# Shaping a minibinder against a Xanthomonas AbiEii/AbiGii toxin

The starting design was a 76-residue minibinder with two strands and two helices. It sat against a largely helical surface of its target, a Xanthomonas nucleotidyl transferase of the AbiEii/AbiGii toxin family, possibly represented here by a single domain.

Target: IDYSYLESIPQIEEVSLGADGVLRVYALPTLVAEKIRSLLQQPLRNRHRRQDILDLQHLLINRLELYNASCQKTVVEDIIIKCHDRGVPVDQGSFDQPEIHDRALADYATMADEIEGELPDFEKAFAMVRDYFRGLPWS

Starting design: QPPPPHLFHGFDNKDGELNMFMMIEYPGPMSRELEREIRRDFEDIYERFRDDDDLDYDEIEEALRQFRIKVLELLR

Predicted starting complex, target first:
């Protein structure tokens, strides 16, 4: 269950079950960082993360706070920590790697039967995520 | 027209520690009974896999896929 940051849409609360089993509400920057880390980890885990681009594009369109400078600093710091902790190399150009794109694309179309509404064009959604990632304050 | 519901979920396993998460965007109020059912189902998936020494990512992905389908039907 989560609370909507969009004024007109209530939401179900976020539920996170960490190592100690305590339910936690993920902050929005942490949710974004987790999904980005998951996409960057695809080669290491030999996985195809079909839903993460869809989720990230949705958040980038609907959660305007993701464009605030303080939020973006939190997002990039979380990405770096999460990737480092898992042995995933990361820098400003990490989403330019073809394997990140190709693995995310591989099963994306199967999401069409599992969502309400229209599945966004993959290349447009991926470009949105990549451009957001590039624009984070990597300094 | 209200936006369709959207369910975010994911998981990771670091050093044998399973983390799972979800978030649901849903236009309008949700009954406490529906909320409890969704939460219980999600927690049951976590409990199923948290102590599995040989964690199978494909099994978790399939469980989460079925969970999403059920939740979106419940929210219809």
């Amino acid at each position: 269950i989560d609370y909507s940051y969009l004024e007109s849409i209530p939401q179900i609360e976020e539920v996170s079950l960490g190592a100690d089993g305590v339910l936690r509400v993920y902050a929005l920057p942490t949710l974004v960082a987790e999904k980005i880390r998951s996409l960057l980890q695809q080669p290491l885990r030999n996985r195809h993360r079909r839903q993460d681009i869809l989720d990230l594009q949705h958040l980038l369109i609907n959660r305007l706070e993701l464009y605030n400078a303080s939020c973006q600093k939190t997002v990039v710091e979380d990405i770096i920590i999460k990737c480092h902790d898992r042995g995933v190399p990361v820098d400003q150009g990490s989403f330019d790697q073809p394997e990140i794109h190709d693995r995310a694309l591989a099963d994306y179309a199967t999401m069409a039967d599992e969502i309400e509404g229209e599945l966004p064009d993959f290349e447009k959604a991926f470009a949105m995520v990549r451009d957001y990632f590039r624009g984070l304050p990597w300094s | 027209q209200p936006p369709p519901p959207h369910l975010f979920h994911g998981f990771d396993n670091k050093d044998g520690e399973l983390n799972m998460f979800m978030m649901i965007e849903y236009p309008g109020p949700m009954s406490r009974e529906l909320e409890r059912e969704i939460r219980r189902d999600f927690e049951d998936i976590y409990e199923r896999f948290r102590d599995d020494d040989d964690l199978d990512y494909d099994e978790i992905e399939e469980a989460l896929r079925q969970f999403r389908i059920k939740v979106l039907e419940l929210l219809r």

The binder's first strand ran past target K35, Q51, D55 and H58 toward R37 and R86, while its second strand covered target L31. Its second helix faced target R45, R47 and R49 and the loop around E114. Every structure and binding effect described here was computed, not measured.

Each variant was built on the reference, the best design up to that point, and compared with it. All replacements were in the binder.

## 1. I69->L

I69->L was predicted to improve binding and became the reference. Both side chains rested against target E114 from the second helix. The pose shifted, and binder P5 and L72 lost their target contacts, so the contacts did not explain the gain. Leucine generally suits a helix better than isoleucine, which may have helped.

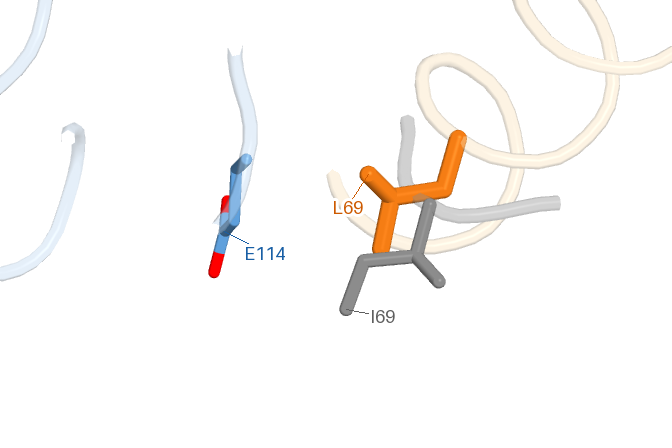
I69->L beside target E114, with the old side chain gray, the new one orange and target residues blue. The close-ups each come from a single predicted structure, whose polar contacts are dashed; only those that persist from model to model count as bonds in the text.

## 2. E17->L, E25->Y and R76->M

These replacements were predicted to bind far worse, and the complex could not be modelled reliably. Binder E17 had only grazed the target, but E25 and R76 had formed salt bridges with target R63 and E116. Neutral side chains could preserve neither, a plausible cost.

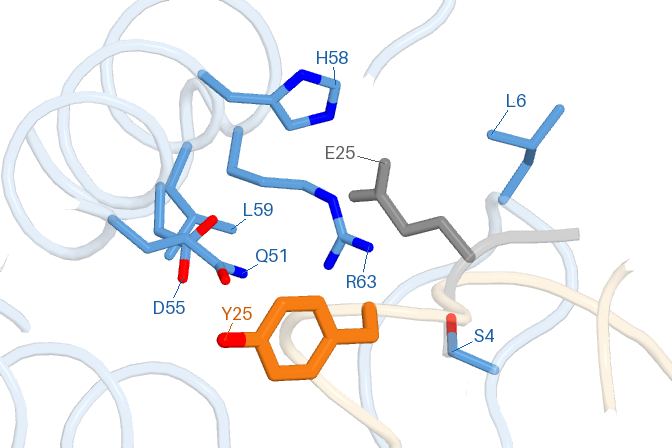
E25->Y laid onto the earlier pose, near target H58, L59 and R63.

## 3. K14->E, Y57->D and L69->I

This variant was a poorer predicted binder. In the first strand, E14 traded a salt bridge with target D85 for one with R45. In the second helix, D57 paired with target R45 and R47, where tyrosine had lain against both, and I69 lost steady contact with target E114. The new charge pairs apparently could not offset the losses, which included undoing the earlier leucine.

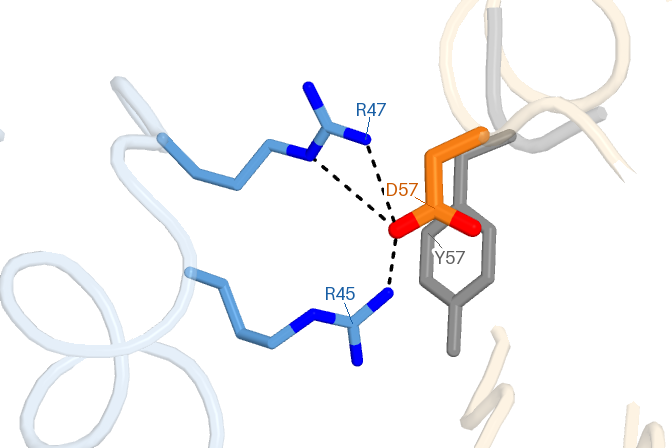
Y57->D beside target R45 and R47.

## 4. F11->I, Y26->D and E43->K

Together these were predicted to weaken binding. Binder position 11 stayed marginal, the new loop aspartate approached target D2, and K43 lost glutamate's contact with target L23. As the pose moved, binder Y57 left target R45 and binder D58 left target R47. Repulsion between the aspartates may have contributed.

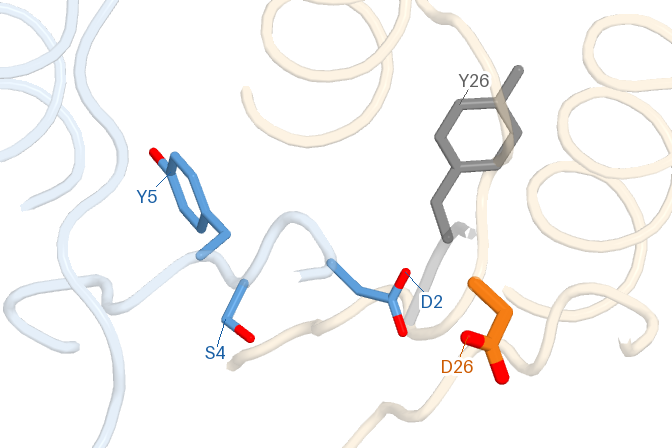
Y26->D near target D2, S4 and Y5.

## 5. R39->S, Y46->F and E61->Q

This combination was predicted to be very harmful and gave no trustworthy pose. In the first helix, R39 had skimmed the target and Y46 had touched target L17. Binder E61 had paired with both target R47 and R49, making its lost charge a likely, though untested, cause.

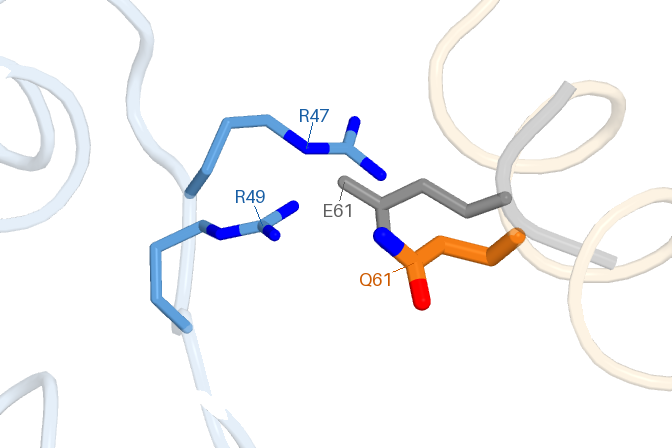
E61->Q laid onto the earlier pose, beside target R47 and R49.

## 6. E25->Y

Alone, E25->Y was predicted to impair binding. The second-strand glutamate had hydrogen-bonded to target H58 and formed a salt bridge with target R63. Tyrosine merely leaned on that histidine, suggesting that the site preferred a carboxylate to extra bulk. The loss was smaller than in variant 2, so the other replacements there probably added harm.

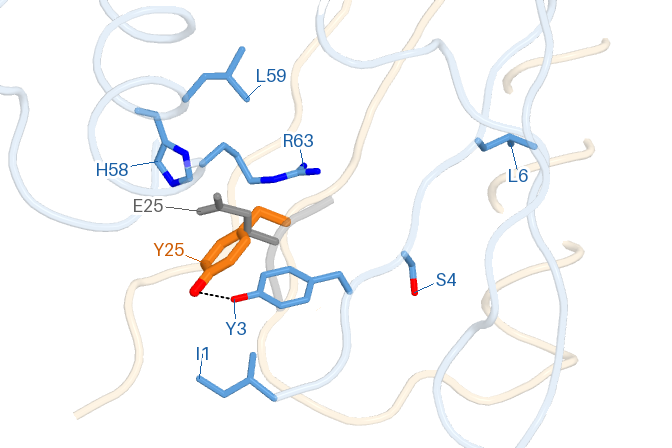
E25->Y near target H58, L59 and R63.

## 7. M23->F, E25->Q and P27->L

Predicted binding was far worse with these three, and the placement was uncertain. Binder M23 had covered target L31, while P27 had no lasting contact. Glutamine at binder position 25 removed the charge facing target R63, consistent with variant 6, although a rigid ring at position 23 might also have fitted poorly.

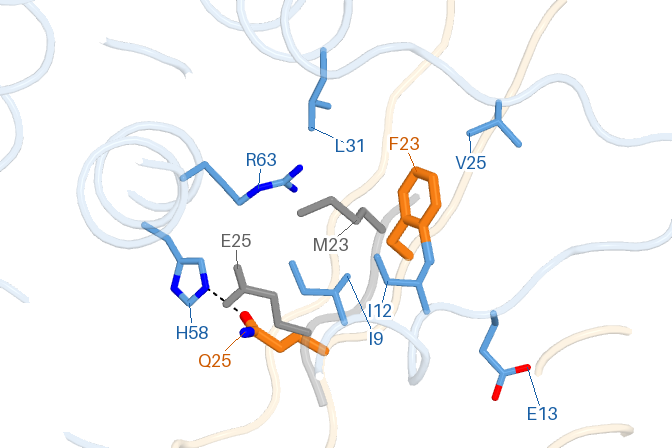
M23->F and E25->Q near target L31, H58 and R63.

## 8. Q1->N, H6->Y and H9->Y

This variant was a better predicted binder and became the reference. Binder position 1 stayed clear of the target. In the first strand, Y6 kept histidine's hydrogen bond to target D55 and lay against both D55 and H58. Binder Y9 retained the backbone hydrogen bond to target K35 and added contact with Q51, although binder L7 lost its own bond to that glutamine. The larger rings probably covered more surface, but neither was tested alone.

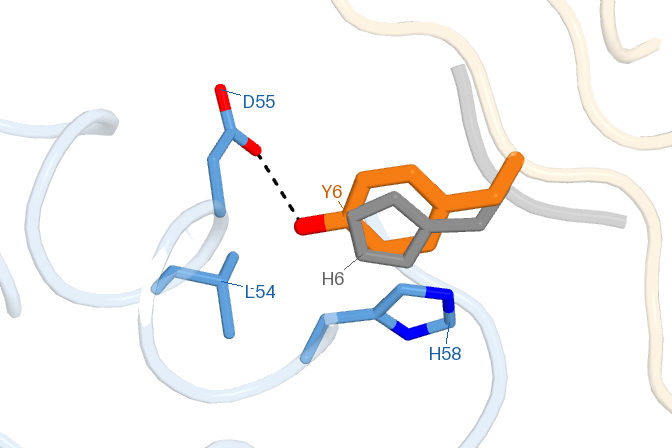
H6->Y beside target L54, D55 and H58.

## 9. L18->I, M20->F and M22->G

These second-strand replacements were predicted to impair binding severely, leaving no dependable pose. None of the original residues had steadily touched the target. The damage may have been internal, since glycine removes a side chain and tends to destabilize strands.

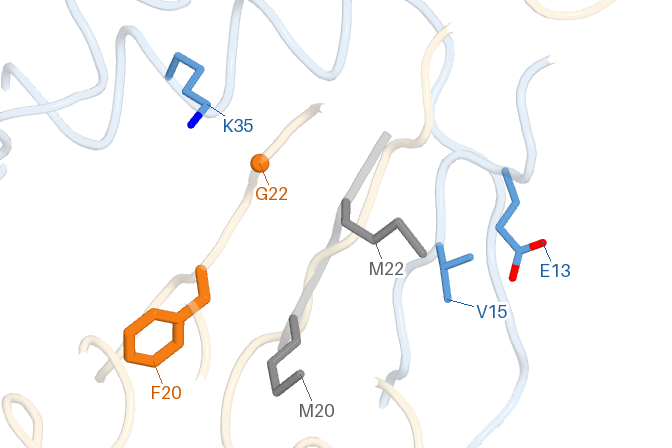
M22->G and M20->F laid onto the earlier pose, near target E13, V15 and K35.

## 10. N19->L, R39->L and R68->K

This set was also a much poorer predicted binder, with an unreliable placement. Binder N19 had hydrogen-bonded to target Y26, R39 had brushed target L23, and R68 had bonded to the backbone of target E114. Leucine's side chain cannot form hydrogen bonds, and the shorter lysine may not have reached that backbone.

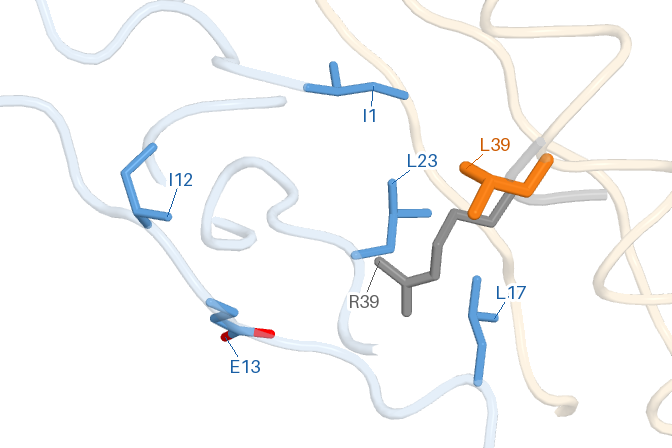
R39->L near target I1, L17 and L23.

## 11. F11->Y, G28->A and D58->H

The three were predicted to weaken binding greatly. Binder positions 11 and 28 had little target contact before or after. Histidine at binder position 58 gave up the salt bridge to target R47, and binder Y57 slipped from target R45. A looser hold on these arginines was one possible explanation.

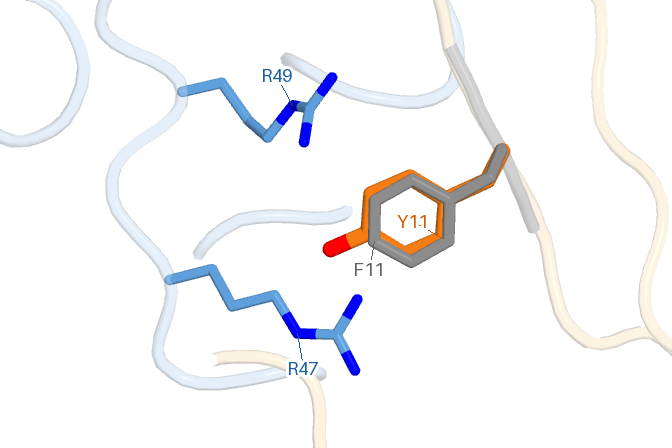
F11->Y near target R47 and R49.

## 12. Y6->F, N13->Q and M23->R

This variant was predicted to bind much worse. Binder F6 lacked the hydroxyl that had bonded to target D55, and Q13 lost a backbone hydrogen bond to target R45. Binder R23 left target L31 and paired with D2, but brought positive charge near target R63, whose salt bridge with binder E25 disappeared. Any of these could have mattered.

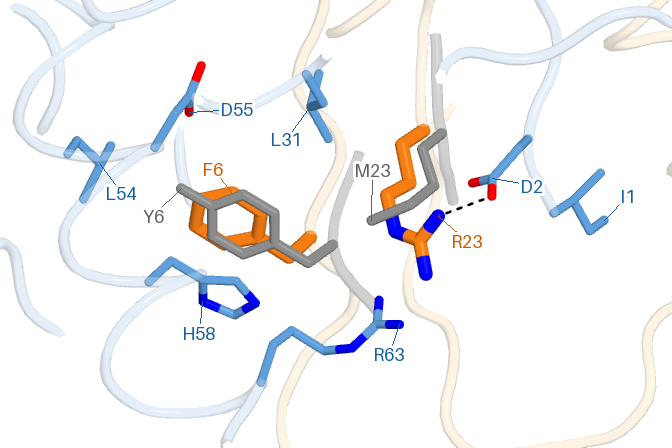
M23->R and Y6->F near target D2, L31, D55, H58 and R63.

## 13. Y6->L, Y46->K and L69->K

These replacements were predicted to be strongly harmful. Binder L6 still touched target H58 but, like phenylalanine, could not bond to target D55. Binder K46 stayed peripheral, and K69 lost contact with target E114 despite their opposite charges. The result again hinted that position 6 needed a hydrogen-bonding group.

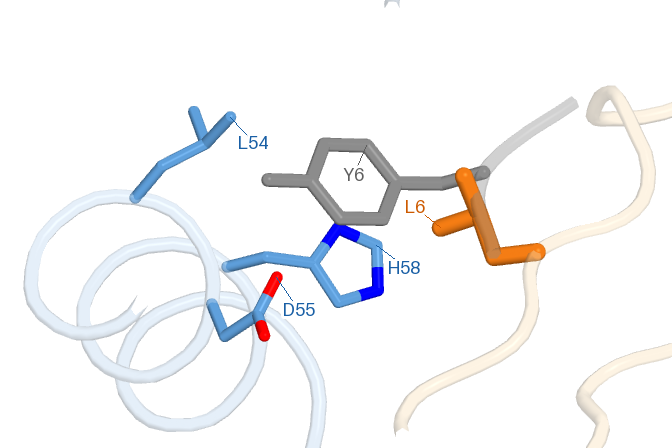
Y6->L beside target L54, D55 and H58.

## 14. F11->N

By itself, F11->N was predicted to impair binding sharply. Phenylalanine had only grazed target R49, and asparagine only grazed target R37, so direct contacts explained little. The pose shifted, and neighboring binder D12 no longer rested on target R37. Phenylalanine may have supported the first strand's shape, which would also fit the losses in variants carrying isoleucine or tyrosine here.

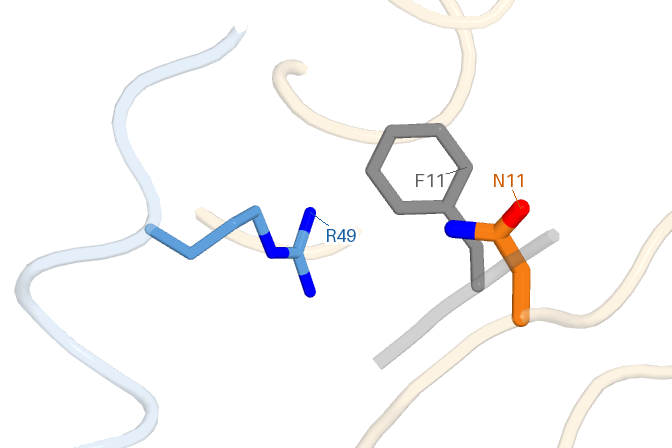
F11->N near target R49.

## 15. F8->I, K14->Y and E43->R

This trio was predicted to strengthen binding and became the reference. Binder I8 kept phenylalanine's contacts with target L31, D55 and L59 but no longer reached H58. Binder Y14 exchanged a salt bridge with target D85 for contact along both D85 and R86, while R43 made no lasting contact. Isoleucine's preference for strands or tyrosine's broad face could have accounted for the gain.

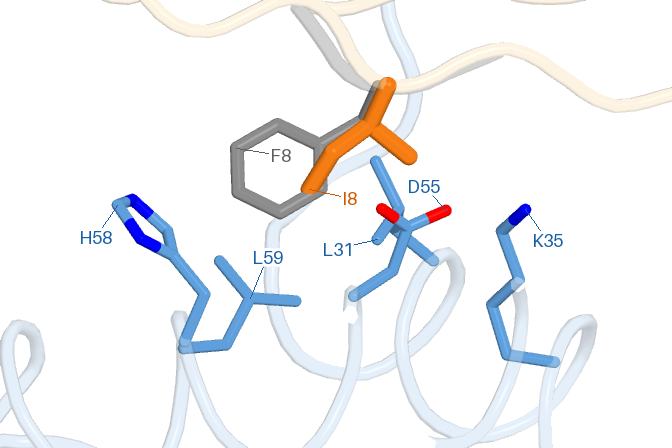
F8->I among target L31, K35, D55, H58 and L59.

## 16. P29->E

P29->E was predicted to be harmless but no improvement, so it was not kept. Neither residue at this loop position steadily engaged the target. The pose shifted and binder P4 left target E116, with little apparent cost.

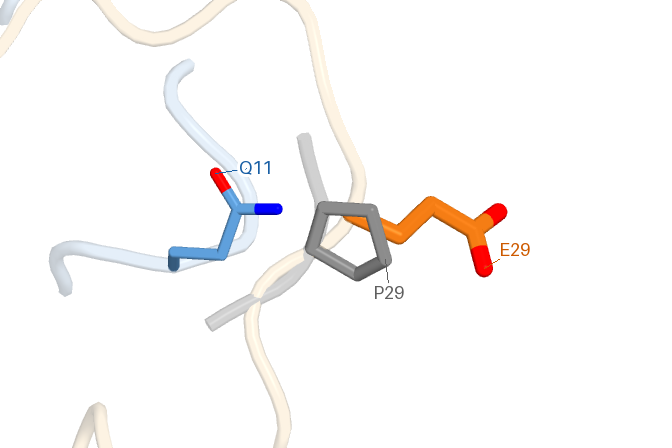
P29->E near target Q11.

## 17. M23->L, F42->L and Y46->Q

Together these made a far poorer predicted binder. Binder L23 still touched target L31 but lost methionine's reach to target R63. Binder positions 42 and 46 had no steady target contact either way, so removing their rings may instead have disturbed packing around the first helix.

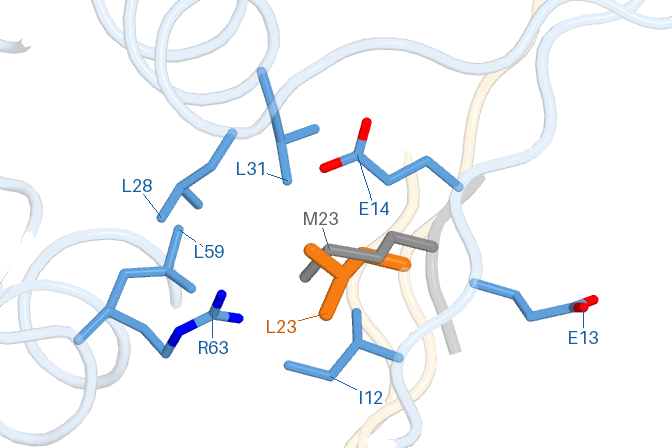
M23->L near target L31, L59 and R63.

## 18. P4->L, R43->S and R65->Y

This variant was predicted to bind worse. Binder L4 kept contact with target E116, and S43 stayed out of contact. Binder Y65 escaped arginine's proximity to target R50 but surrendered its salt bridge with target E114. Binder R68 took over that pairing while L69 lost its contact, a rearrangement that may have been less favorable.

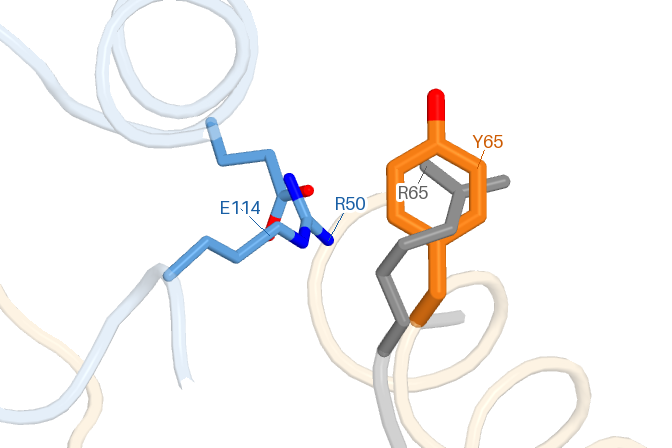
R65->Y beside target R50 and E114.

## 19. Y9->N, E17->S and N19->W

These replacements were predicted to weaken binding substantially. Binder N9 kept the backbone bond to target K35 but lost tyrosine's hydrogen bond and packing with target Q51. Binder S17 made no steady contact, and W19 moved from the edge of target Y26 to R24. Losing the tyrosine plausibly contributed, though it was not isolated.

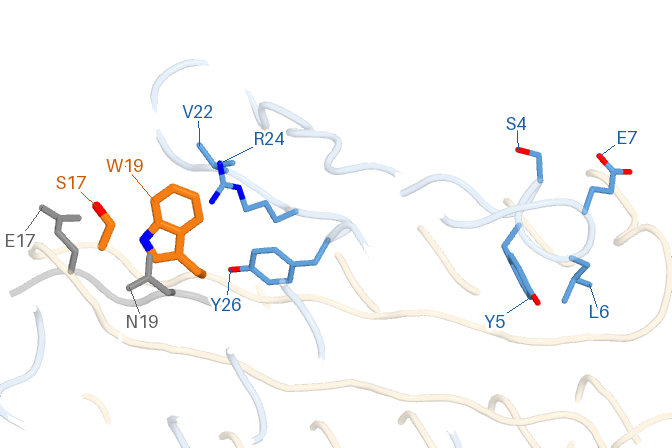
N19->W and E17->S near target V22, R24 and Y26.

## What the predictions favored

Variant 15 was the best design overall, carrying Q1->N, H6->Y, F8->I, H9->Y, K14->Y, E43->R and I69->L. It was predicted to bind far better than the start, with a confidently modelled interface.

Final design: NPPPPYLIYGFDNYDGELNMFMMIEYPGPMSRELEREIRRDFRDIYERFRDDDDLDYDEIEEALRQFRLKVLELLR

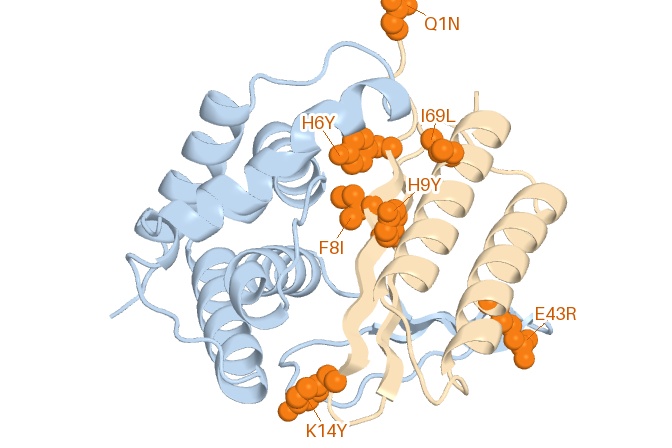
The final complex, with the target pale blue, the binder pale orange and side chains that differ from the start as orange spheres.

The predictions favored a first strand that combined packing with hydrogen bonds: binder Y6 at target D55 and H58, Y9 at target K35 and Q51, and Y14 across target D85 and R86. Hydrophobic binder residues I8, F21 and M23 covered target L31.

Around them, the target's arginines were best met by acidic residues: binder D12 for R37, R45 and R86, binder E25 for R63, and binder D58 and E61 for R47 and R49. Binder Y57 lay over target R45 and R47, while binder R65, R68 and L69 held target E114 and binder R76 paired with target E116.

The clearest things to avoid, each tested alone, were tyrosine in place of binder E25 and asparagine in place of binder F11. Combined replacements argued more tentatively against neutralizing binder D58 or E61, removing hydrogen bonding at position 6, placing like charges near target D2 or R63, and shrinking hydrophobic residues that may support the binder's fold.